# Antibody substitutions against a CHC2-type zinc finger protein

The target is a zinc finger CHC2-type domain-containing protein from Actinomycetes.

Target sequence: MAAFDPPDPRDIVAAVSPYAELSVLDVGVLRGTCPFCGSTAFRVRPGHGTFCCYGCGEGGDARAFRAAVERHG

Starting antibody Fv, numbered sequentially along each chain: VH: EVQLVESGGGLVQPGGSLRLSCAASGFTFSKSFMHWVRQSPGKGLEWVARINVYLGNTRYADSVKGRFTISADTSKNTAYLQMNSLRAEDTAIYYCSRLGWDGYPGFDYWGQGTLVTVSS VL: DIQMTQSPILLSASVGDRVTITCRASQDIGYFLAWYQQRTNGSPRLLIYSTSNLQSGVPSRFSGSRSGTDFTLTISSLQPEDEADYYCQQTFTNPFTFGAGTKVEIK

The predicted pose of the binder on its target:
Amino acid sequence: MAAFDPPDPRDIVAAVSPYAELSVLDVGVLRGTCPFCGSTAFRVRPGHGTFCCYGCGEGGDARAFRAAVERHG
Amino acid sequence: EVQLVESGGGLVQPGGSLRLSCAASGFTFSKSFMHWVRQSPGKGLEWVARINVYLGNTRYADSVKGRFTISADTSKNTAYLQMNSLRAEDTAIYYCSRLGWDGYPGFDYWGQGTLVTVSS
Amino acid sequence: DIQMTQSPILLSASVGDRVTITCRASQDIGYFLAWYQQRTNGSPRLLIYSTSNLQSGVPSRFSGSRSGTDFTLTISSLQPEDEADYYCQQTFTNPFTFGAGTKVEIK
């Protein structure tokens, strides 16, 4: 069984960046406007490979983000 | 540089319809959120609707759901508000505004507004 | 829906006074709160975003702060051109609700 590698941080940023303008909020945290609800409480954590919107509750990894685009598109 | 110009307001009877337009320039319209906000003497500012121009998803205030439709035409850099089944309480100045994609600015640009009067 | 309760409704003050306007959110909205100024016959103008950040071109006498769900707009020394209506707005979740407004008058 292969050891688990941490997610490539570029995978979540690559998935999100066509739909949001991301900028640095803090070390390891990017901010933007949520593409799904328009909340400004949208965060991307490249080191964890995740996104989260505190305004609407969408979140997860790059696969989850692409699924959310399909649901909201 | 950024400019938003609303048009299409006027006098209409209850039950009637109007379509408002918001012509946008000075930013990438296809990657923006466009909003309609209205203002009446009794209620102040009231958010009405928004569209993610890129994805096409929309949200509405409960007071207008089923009666109003927000849309956008990227070939004309224009957002629209189709207002049907108008009521006296819809009388207001209607503004369009945008929300930036970067998550910090509020509604940073507003048009001049267009007056809608619903009168029997 | 998140209700934004603004107070006072009307504030009358003299030039040079320190004035404060408060806005309370009905639930936690973090720092996702904006303030707008609207002069007579004008469109709303963004003053402050994200609780305390001044929009470009806004005079430094304007400031914003937060304590929990209570938000404050302060004008440190009121000027004649500050006579206007002021609104708060939450940008945390839909619908992006506004406070009912505060009219600031010069005595």
């Amino acid at each position: 069984m292969a050891a688990f590698d941490p997610p490539d941080p570029r995978d979540i940023v690559a998935a999100v960046s066509p739909y949001a303008e991301l900028s640095v909020l803090d070390v390891g945290v990017l901010r933007g406007t949520c593409p799904f609800c328009g909340s400004t409480a949208f965060r991307v954590r490249p080191g964890h490979g995740t996104f989260c919107c505190y305004g609407c509750g969408e979140g997860g990894d790059a696969r989850a983000f692409r699924a959310a685009v399909e649901r909201h598109g | 540089e950024v400019q938003l110009v609303e048009s299409g307001g006027g006098l209409v009877q209850p039950g009637g319809s109007l379509r408002l337009s918001c012509a946008a320039s000075g930013f990438t319209f296809s990657k923006s959120f466009m909003h309609w906000v209205r203002q009446s003497p009794g209620k102040g500012l009231e958010w009405v609707a928004r569209i993610n121009v890129y994805l096409g998803n929309t949200r509405y205030a409960d007071s207008v759901k089923g009666r109003f439709t927000i849309s956008a035409d990227t070939s004309k850099n224009t957002a629209y508000l189709q207002m049907n089944s108008l009521r006296a309480e819809d009388t207001a100045i209607y503004y369009c505004s945008r929300l930036g994609w970067d998550g910090y600015p509020g509604f940073d640009y507003w048009g001049q507004g267009t007056l809608v009067t619903v009168s029997s | 829906d998140i209700q934004m309760t603004q107070s006072p409704i009307l504030l009358s003050a003299s030039v040079g006074d320190r004035v404060t306007i408060t806005c309370r959110a009905s639930q936690d909205i973090g720092y996702f709160l904006a303030w707008y100024q609207q002069r007579t016959n004008g469109s709303p103008r963004l003053l402050i975003y994200s609780t305390s950040n001044l929009q470009s071109g806004v005079p430094s006498r304007f400031s914003g702060s937060r304590s929990g769900t209570d938000f404050t707009l302060t004008i440190s020394s009121l000027q004649p051109e500050d006579e206007a209506d002021y609104y708060c707005q939450q940008t945390f979740t839909n619908p992006f609700t506004f406070g009912a407004g505060t009219k600031v008058e010069i005595k």

Every structure and change in binding described here is a computational prediction, not an experimental observation.

## 1. VL F32S

Is predicted binding impaired by VL F32S? Yes, it is impaired. In the starting design, Phe32 of CDR-L1 rests against target Thr40, Ala41 and Arg43. Serine cannot cover as much surface, which may matter in this setting, but the variant yields no reliable bound structure to check. The starting design remains the running best.

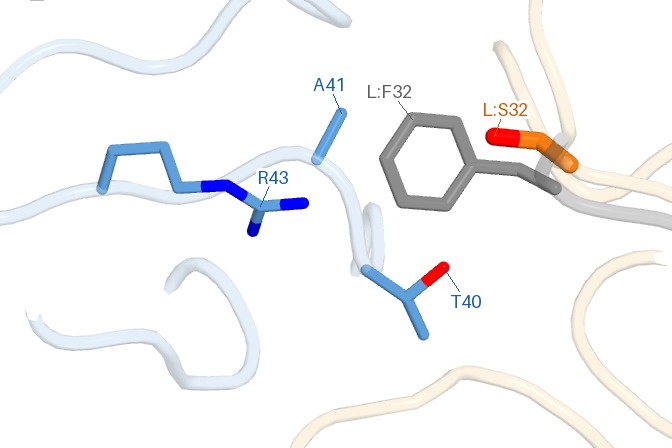
VL F32S is overlaid on the earlier pose, with the old side chain gray, the new one orange and target Thr40, Ala41 and Arg43 blue. Throughout, dashed lines are the polar contacts of just the one model drawn; the description keeps to bonds found in a majority of the models.

## 2. VH D102H

What is the net effect on binding when the running best takes on VH D102H? A net loss is predicted. Asp102 in CDR-H3 only grazes target Glu21, Ser23, Arg31, Gly32 and Thr33. The bulkier histidine may fit poorly there, though its placement is too uncertain to tell, and it is dropped.

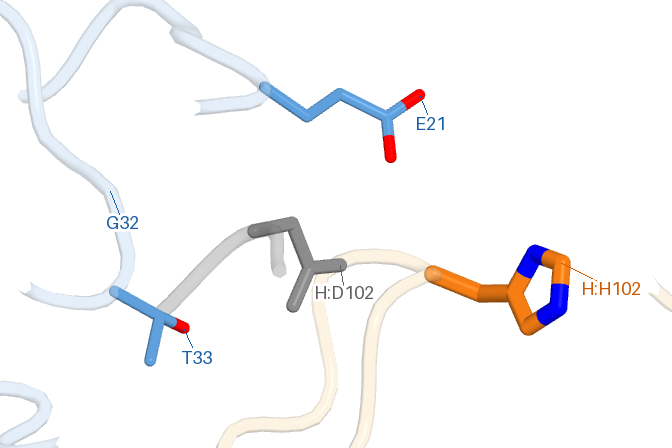
VH D102H is overlaid on the earlier pose beside target Glu21, Gly32 and Thr33.

## 3. VL F96V

Briefly, what does VL F96V do to binding? It impairs it, by prediction. The ring of Phe96 in CDR-L3 lies against target Gly38 and Ser39. Valine is also hydrophobic but perhaps too short to reach this loop. No dependable pose emerges, and phenylalanine stays.

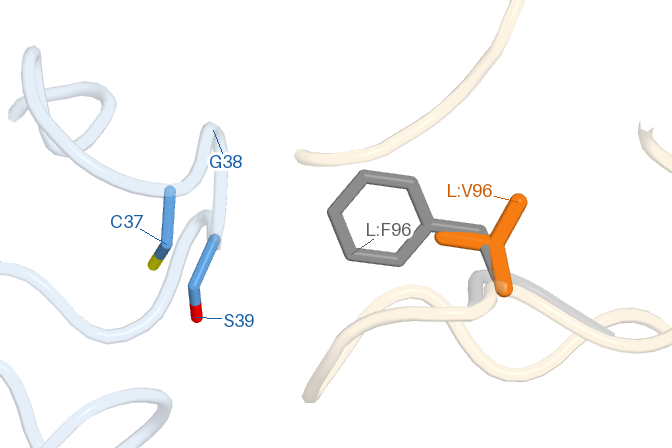
VL F96V is overlaid on the earlier pose beside target Cys37, Gly38 and Ser39.

## 4. VH F33L and VL F32W

Is modelled binding impaired by VH F33L together with VL F32W? Yes, and neither is kept. VH Phe33 in CDR-H1 touches target Thr33, Pro35 and Gly38, while VL Phe32 meets target Thr40, Ala41 and Arg43. One ring is removed and the other enlarged. The resulting complex is uncertain, and the loss cannot be assigned to either substitution.

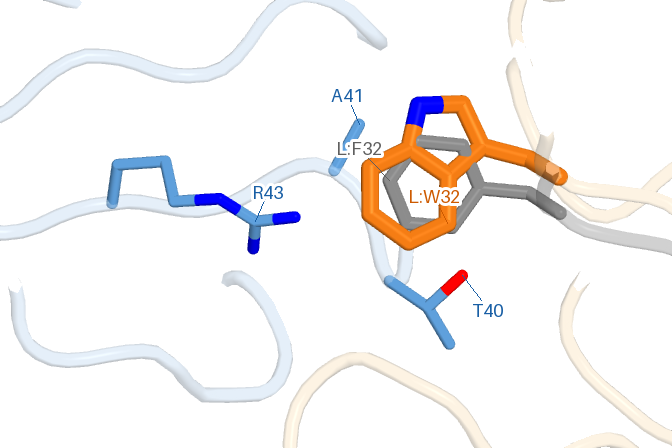
VL F32W is shown with target Thr40, Ala41 and Arg43.

## 5. VH L55W

What is the net effect of VH L55W? A net loss in computed binding. Leu55 in CDR-H2 sits against target Tyr19 and Pro35, a hydrophobic patch that suits an aliphatic side chain. Tryptophan may be too large, although no trustworthy pose confirms this. Leucine is retained.

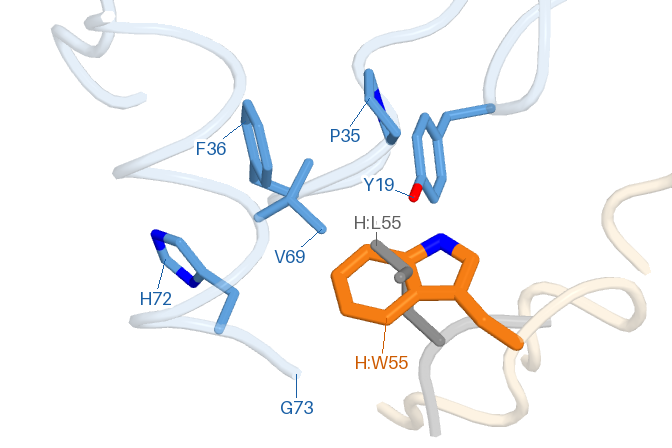
VH L55W is shown with target Tyr19, Pro35, Phe36, Val69, His72 and Gly73.

## 6. VH Y104A

In brief, how does VH Y104A affect binding? Predicted binding is about the same. Tyr104 in CDR-H3 lies against target Arg31 and hydrogen bonds to it. Alanine makes no lasting contact, and the backbone of VH Gly100 also loses its bond to target Thr33. These interactions apparently add little net benefit. With no gain, the running best is unchanged.

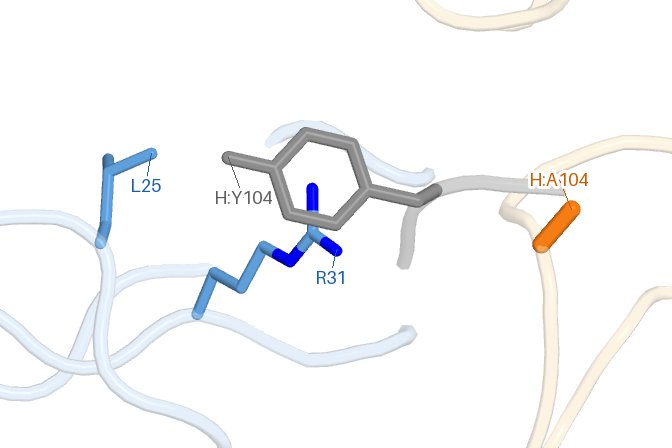
VH Y104A is shown with target Leu25 and Arg31.

## 7. VH G103R

Is binding expected to be impaired by VH G103R? Yes, so glycine stays. Gly103 in CDR-H3 hydrogen bonds through its backbone to target Thr33. A long, positive side chain might crowd that approach or repel nearby target Arg31, but the variant cannot be placed well enough to say.

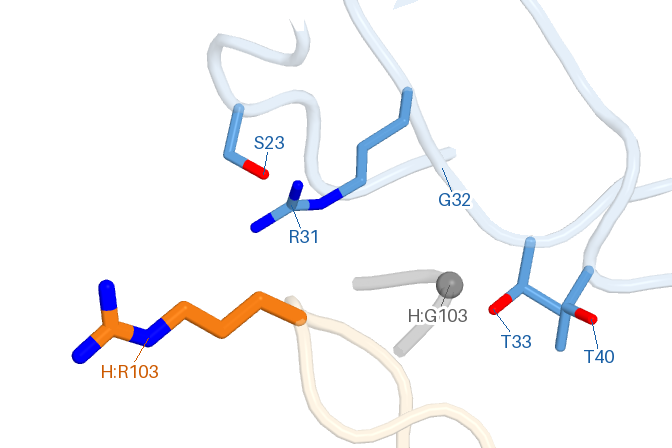
VH G103R is overlaid on the earlier pose beside target Ser23, Arg31, Gly32, Thr33 and Thr40.

## 8. VH L99Q

What is the net effect when the running best is altered by VH L99Q? A large net gain in predicted binding. Leu99 in CDR-H3 leans on target Thr40, whereas glutamine hydrogen bonds to the backbone of target Gly38. Glycine leaves its polar backbone accessible, and an amide probably satisfies it in a way leucine cannot. This variant becomes the running best.

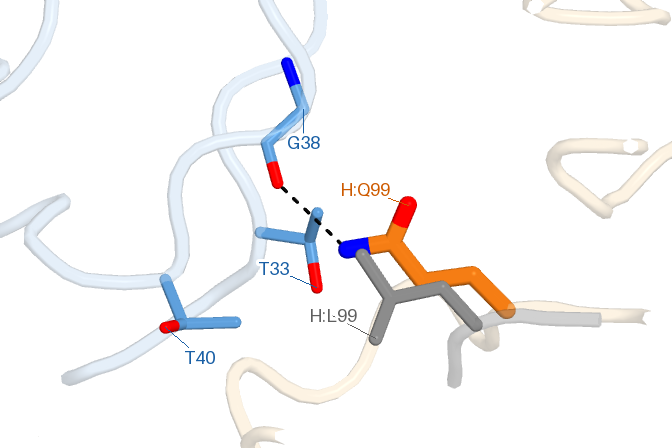
VH L99Q is shown with target Thr33, Gly38 and Thr40.

## 9. VH D102S and VL F32S

Briefly, what do VH D102S and VL F32S do together? They improve predicted binding, and both are carried forward.

In the running best, VH Asp102 lies against target Glu21, bringing like charges close. Serine removes the charge while keeping that contact and a backbone hydrogen bond to target Thr33. VL Ser32 trades packing against target Thr40 and Ala41 for a hydrogen bond to Thr40. Elsewhere, VH Asn57 gains a bond to the backbone of target His72, while VH Arg50 and Gly103 lose theirs to target Cys37 and Thr33, respectively.

Relief of repulsion without histidine's bulk is a plausible reason. Still, VL F32S was tested alone only before VH L99Q, so neither substitution can take sole credit.

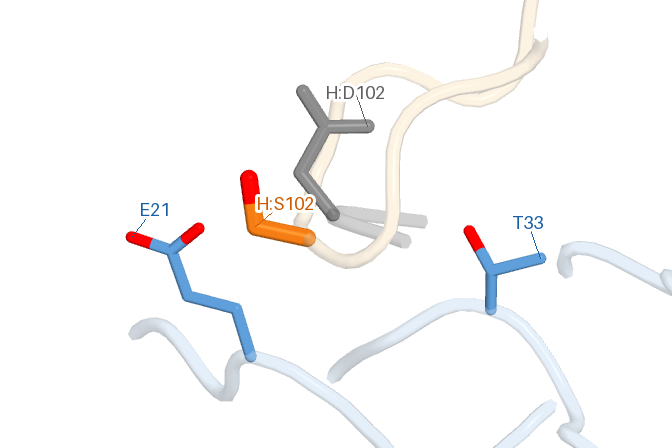
VH D102S is shown with target Glu21 and Thr33.

## 10. VH G106L

Is computed binding impaired by VH G106L? Yes, severely, and it is discarded. Gly106 in CDR-H3 has no persistent contact with the target, and the variant has no reliable pose, so contacts do not explain the loss. The loop may need glycine's small size or backbone freedom.

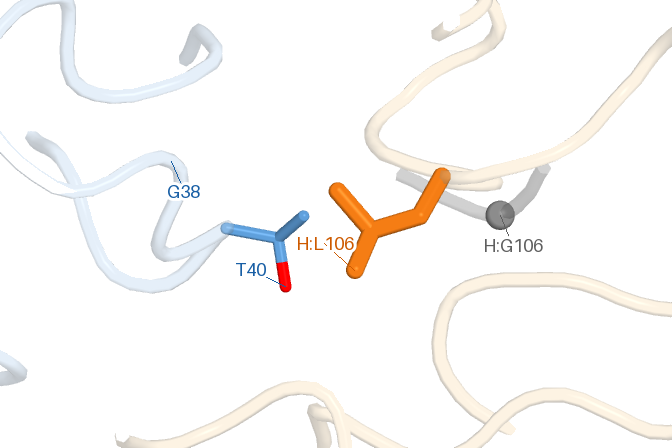
VH G106L is overlaid on the earlier pose beside target Gly38 and Thr40.

## 11. VL N94E

What net effect does VL N94E have? A net loss in modelled binding. Asn94 in CDR-L3 hydrogen bonds to the backbone of target Cys37, a residue that glutamate merely touches. VH Arg59 also loses its bond to the backbone of target Phe36. The site may need a hydrogen bond donor, which an amide offers and a carboxylate lacks. Asparagine stays.

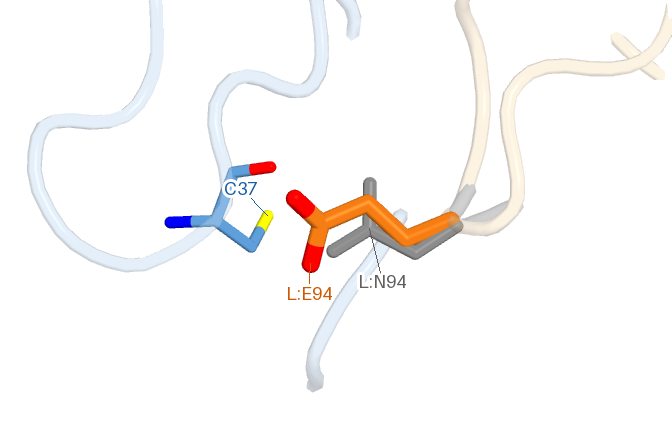
VL N94E is shown with target Cys37.

## 12. VL T91P

In short, what does VL T91P do to binding? It is predicted to impair it. Thr91 in CDR-L3 hydrogen bonds to target Thr40 through both backbone and side chain. Proline preserves the backbone bonds and packing but has no hydroxyl, a likely cause of the loss. VH Ser102 also loses its backbone bond to target Thr33, though VH Arg50 regains its bond to target Cys37. Proline is not kept.

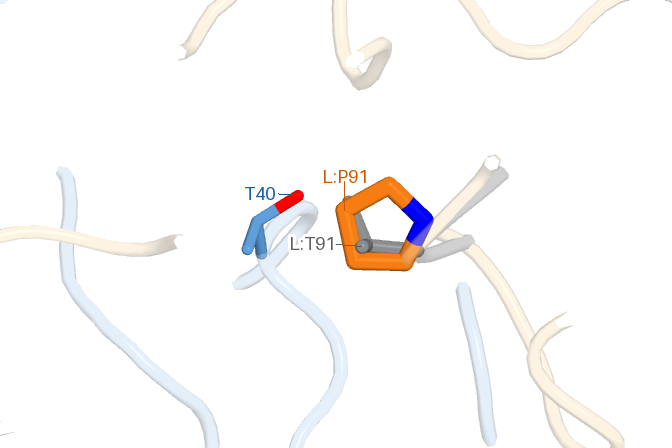
VL T91P is shown with target Thr40.

## 13. VL F92D

Is predicted binding impaired by VL F92D? Yes, greatly. Phe92 in CDR-L3 nestles against target Ala41 and Tyr54. Aspartate keeps the backbone hydrogen bond to target Ser39 but gives up that packing, and neighboring VL Thr93 loses hold of target Gly55. Added contacts from VH Arg50 and Arg59 to target Cys37 do not compensate. A small, charged group seems ill suited to this hydrophobic patch, and phenylalanine remains.

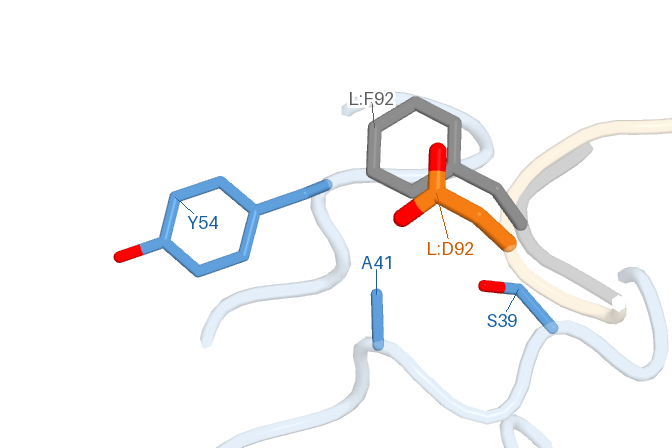
VL F92D is shown with target Ser39, Ala41 and Tyr54.

## 14. VL T91D

What is the net effect of giving the running best VL T91D? A net gain in computed binding, making this the new running best. Unlike proline, aspartate retains the side-chain hydrogen bond to target Thr40 along with the backbone bonds and packing. VH Arg59 also comes to rest against target Cys37. The carboxylate may accept a stronger hydrogen bond than threonine does, although such similar contacts leave the reason open.

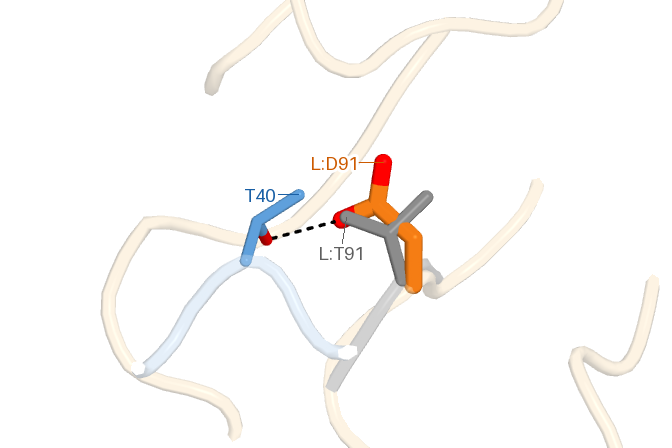
VL T91D is shown with target Thr40.

## 15. VL N94E

Briefly, how does VL N94E affect binding with VL Asp91 in place? It impairs predicted binding and is dropped. Glutamate again touches target Cys37 without bonding to its backbone. VH Phe33 and Trp101 gain contacts, and the VH Asn57 bond to target His72 moves to Phe36, while VH Arg50 loses packing against target Gly38 and VH Arg59 its bond to target Phe36. The repeated loss supports the case for a donor at VL position 94.

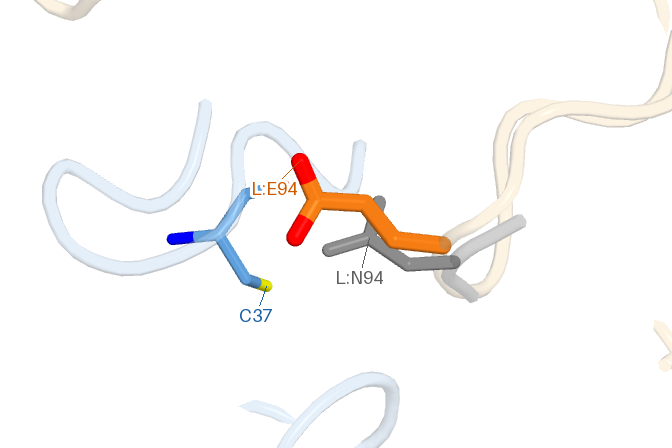
VL N94E is shown beside target Cys37.

## 16. VL F96Y

Is modelled binding impaired by VL F96Y? Yes, by a large margin. Phe96 lies against target Gly38 and Ser39. Tyrosine still packs against target Gly38 and adds hydrogen bonds to the backbone of target Cys37, Gly38 and Ser39, so the contacts alone do not explain the result. Stripping water from the hydroxyl and fitting it into a tight space may cost more than those bonds return. Phenylalanine stays.

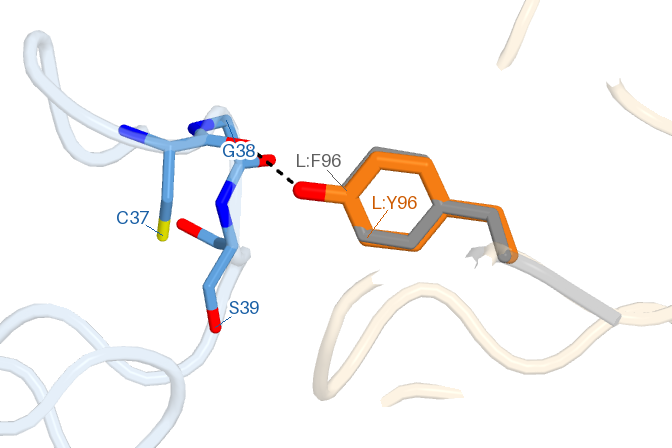
VL F96Y is shown with target Cys37, Gly38 and Ser39.

## 17. VL T93S and VL N94E

What is the net effect of combining VL T93S with VL N94E? A net loss of binding is predicted, and neither is kept. In CDR-L3, Ser93 retains threonine's hydrogen bond to the backbone of target Gly55 but not its packing. Glu94 again forfeits the bond to target Cys37, as does VH Arg59 its bond to target Phe36, and some VH packing shifts. Having lost on its own, N94E is the likelier cause.

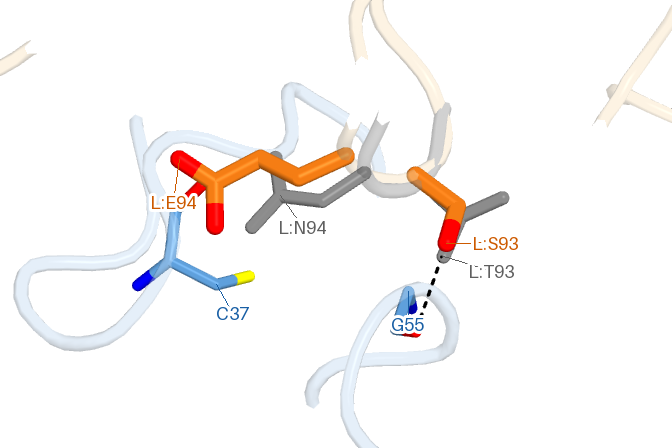
VL T93S and VL N94E are shown with target Cys37 and Gly55.

## 18. VL T93S

In brief, what does VL T93S do alone? It has essentially no effect on predicted binding. Serine here stays against target Gly55 but lacks threonine's hydrogen bond to its backbone. Either small hydroxyl residue seems acceptable, which again points to VL N94E as the cause of the previous loss. The running best keeps threonine.

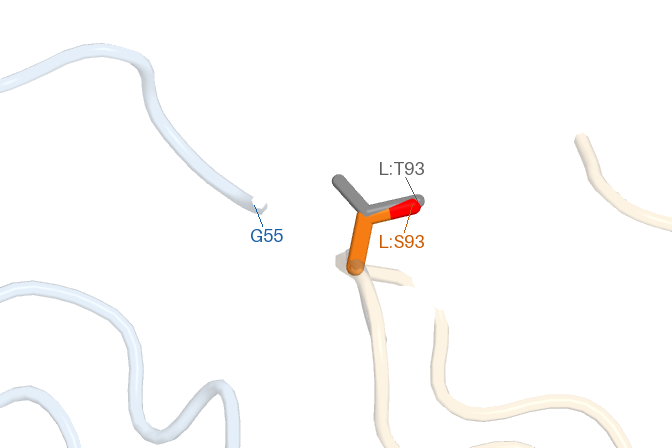
VL T93S is shown with target Gly55.

## The final design and what the target favors

The best design overall comes from trial 14 and carries VH L99Q, VH D102S, VL F32S and VL T91D. It is predicted to bind far better than the starting design, with a confidently modelled interface.

Final sequence: VH: EVQLVESGGGLVQPGGSLRLSCAASGFTFSKSFMHWVRQSPGKGLEWVARINVYLGNTRYADSVKGRFTISADTSKNTAYLQMNSLRAEDTAIYYCSRQGWSGYPGFDYWGQGTLVTVSS VL: DIQMTQSPILLSASVGDRVTITCRASQDIGYSLAWYQQRTNGSPRLLIYSTSNLQSGVPSRFSGSRSGTDFTLTISSLQPEDEADYYCQQDFTNPFTFGAGTKVEIK

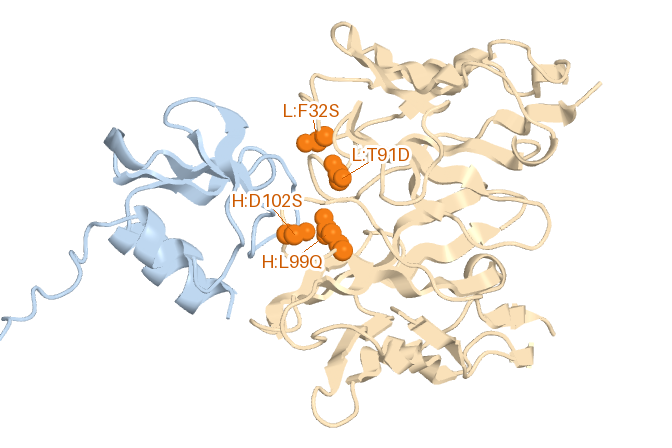
The final complex is shown with the target pale blue, the binder pale orange and the side chains that differ from the start as orange spheres.

The predictions favor a binder that grips the target loop from Thr33 to Ala41 with well-placed polar groups. These are glutamine at VH 99 for the backbone of target Gly38, asparagine at VL 94 for the backbone of target Cys37, and aspartate at VL 91 for target Thr40. Serines at VH 102, beside target Glu21, and at VL 32, beside target Thr40, are favored as a pair. VH Arg50, Asn52, Asn57 and Arg59 also bond to the loop's backbone, though no substitution tests them.

Around these bonds, the predictions favor hydrophobic side chains of matching size: VL Phe92 against target Ala41 and Tyr54, VL Phe96 against target Gly38 and Ser39, and VH Leu55 against target Tyr19 and Pro35. VH 104 tolerates alanine in the starting design, and VL 93 tolerates serine.

They disfavor bulk at VH Gly103 and Gly106, histidine at VH 102, tryptophan at VH 55, proline at VL 91, acidic side chains at VL 92 and 94, and valine or tyrosine at VL 96, even though tyrosine adds hydrogen bonds.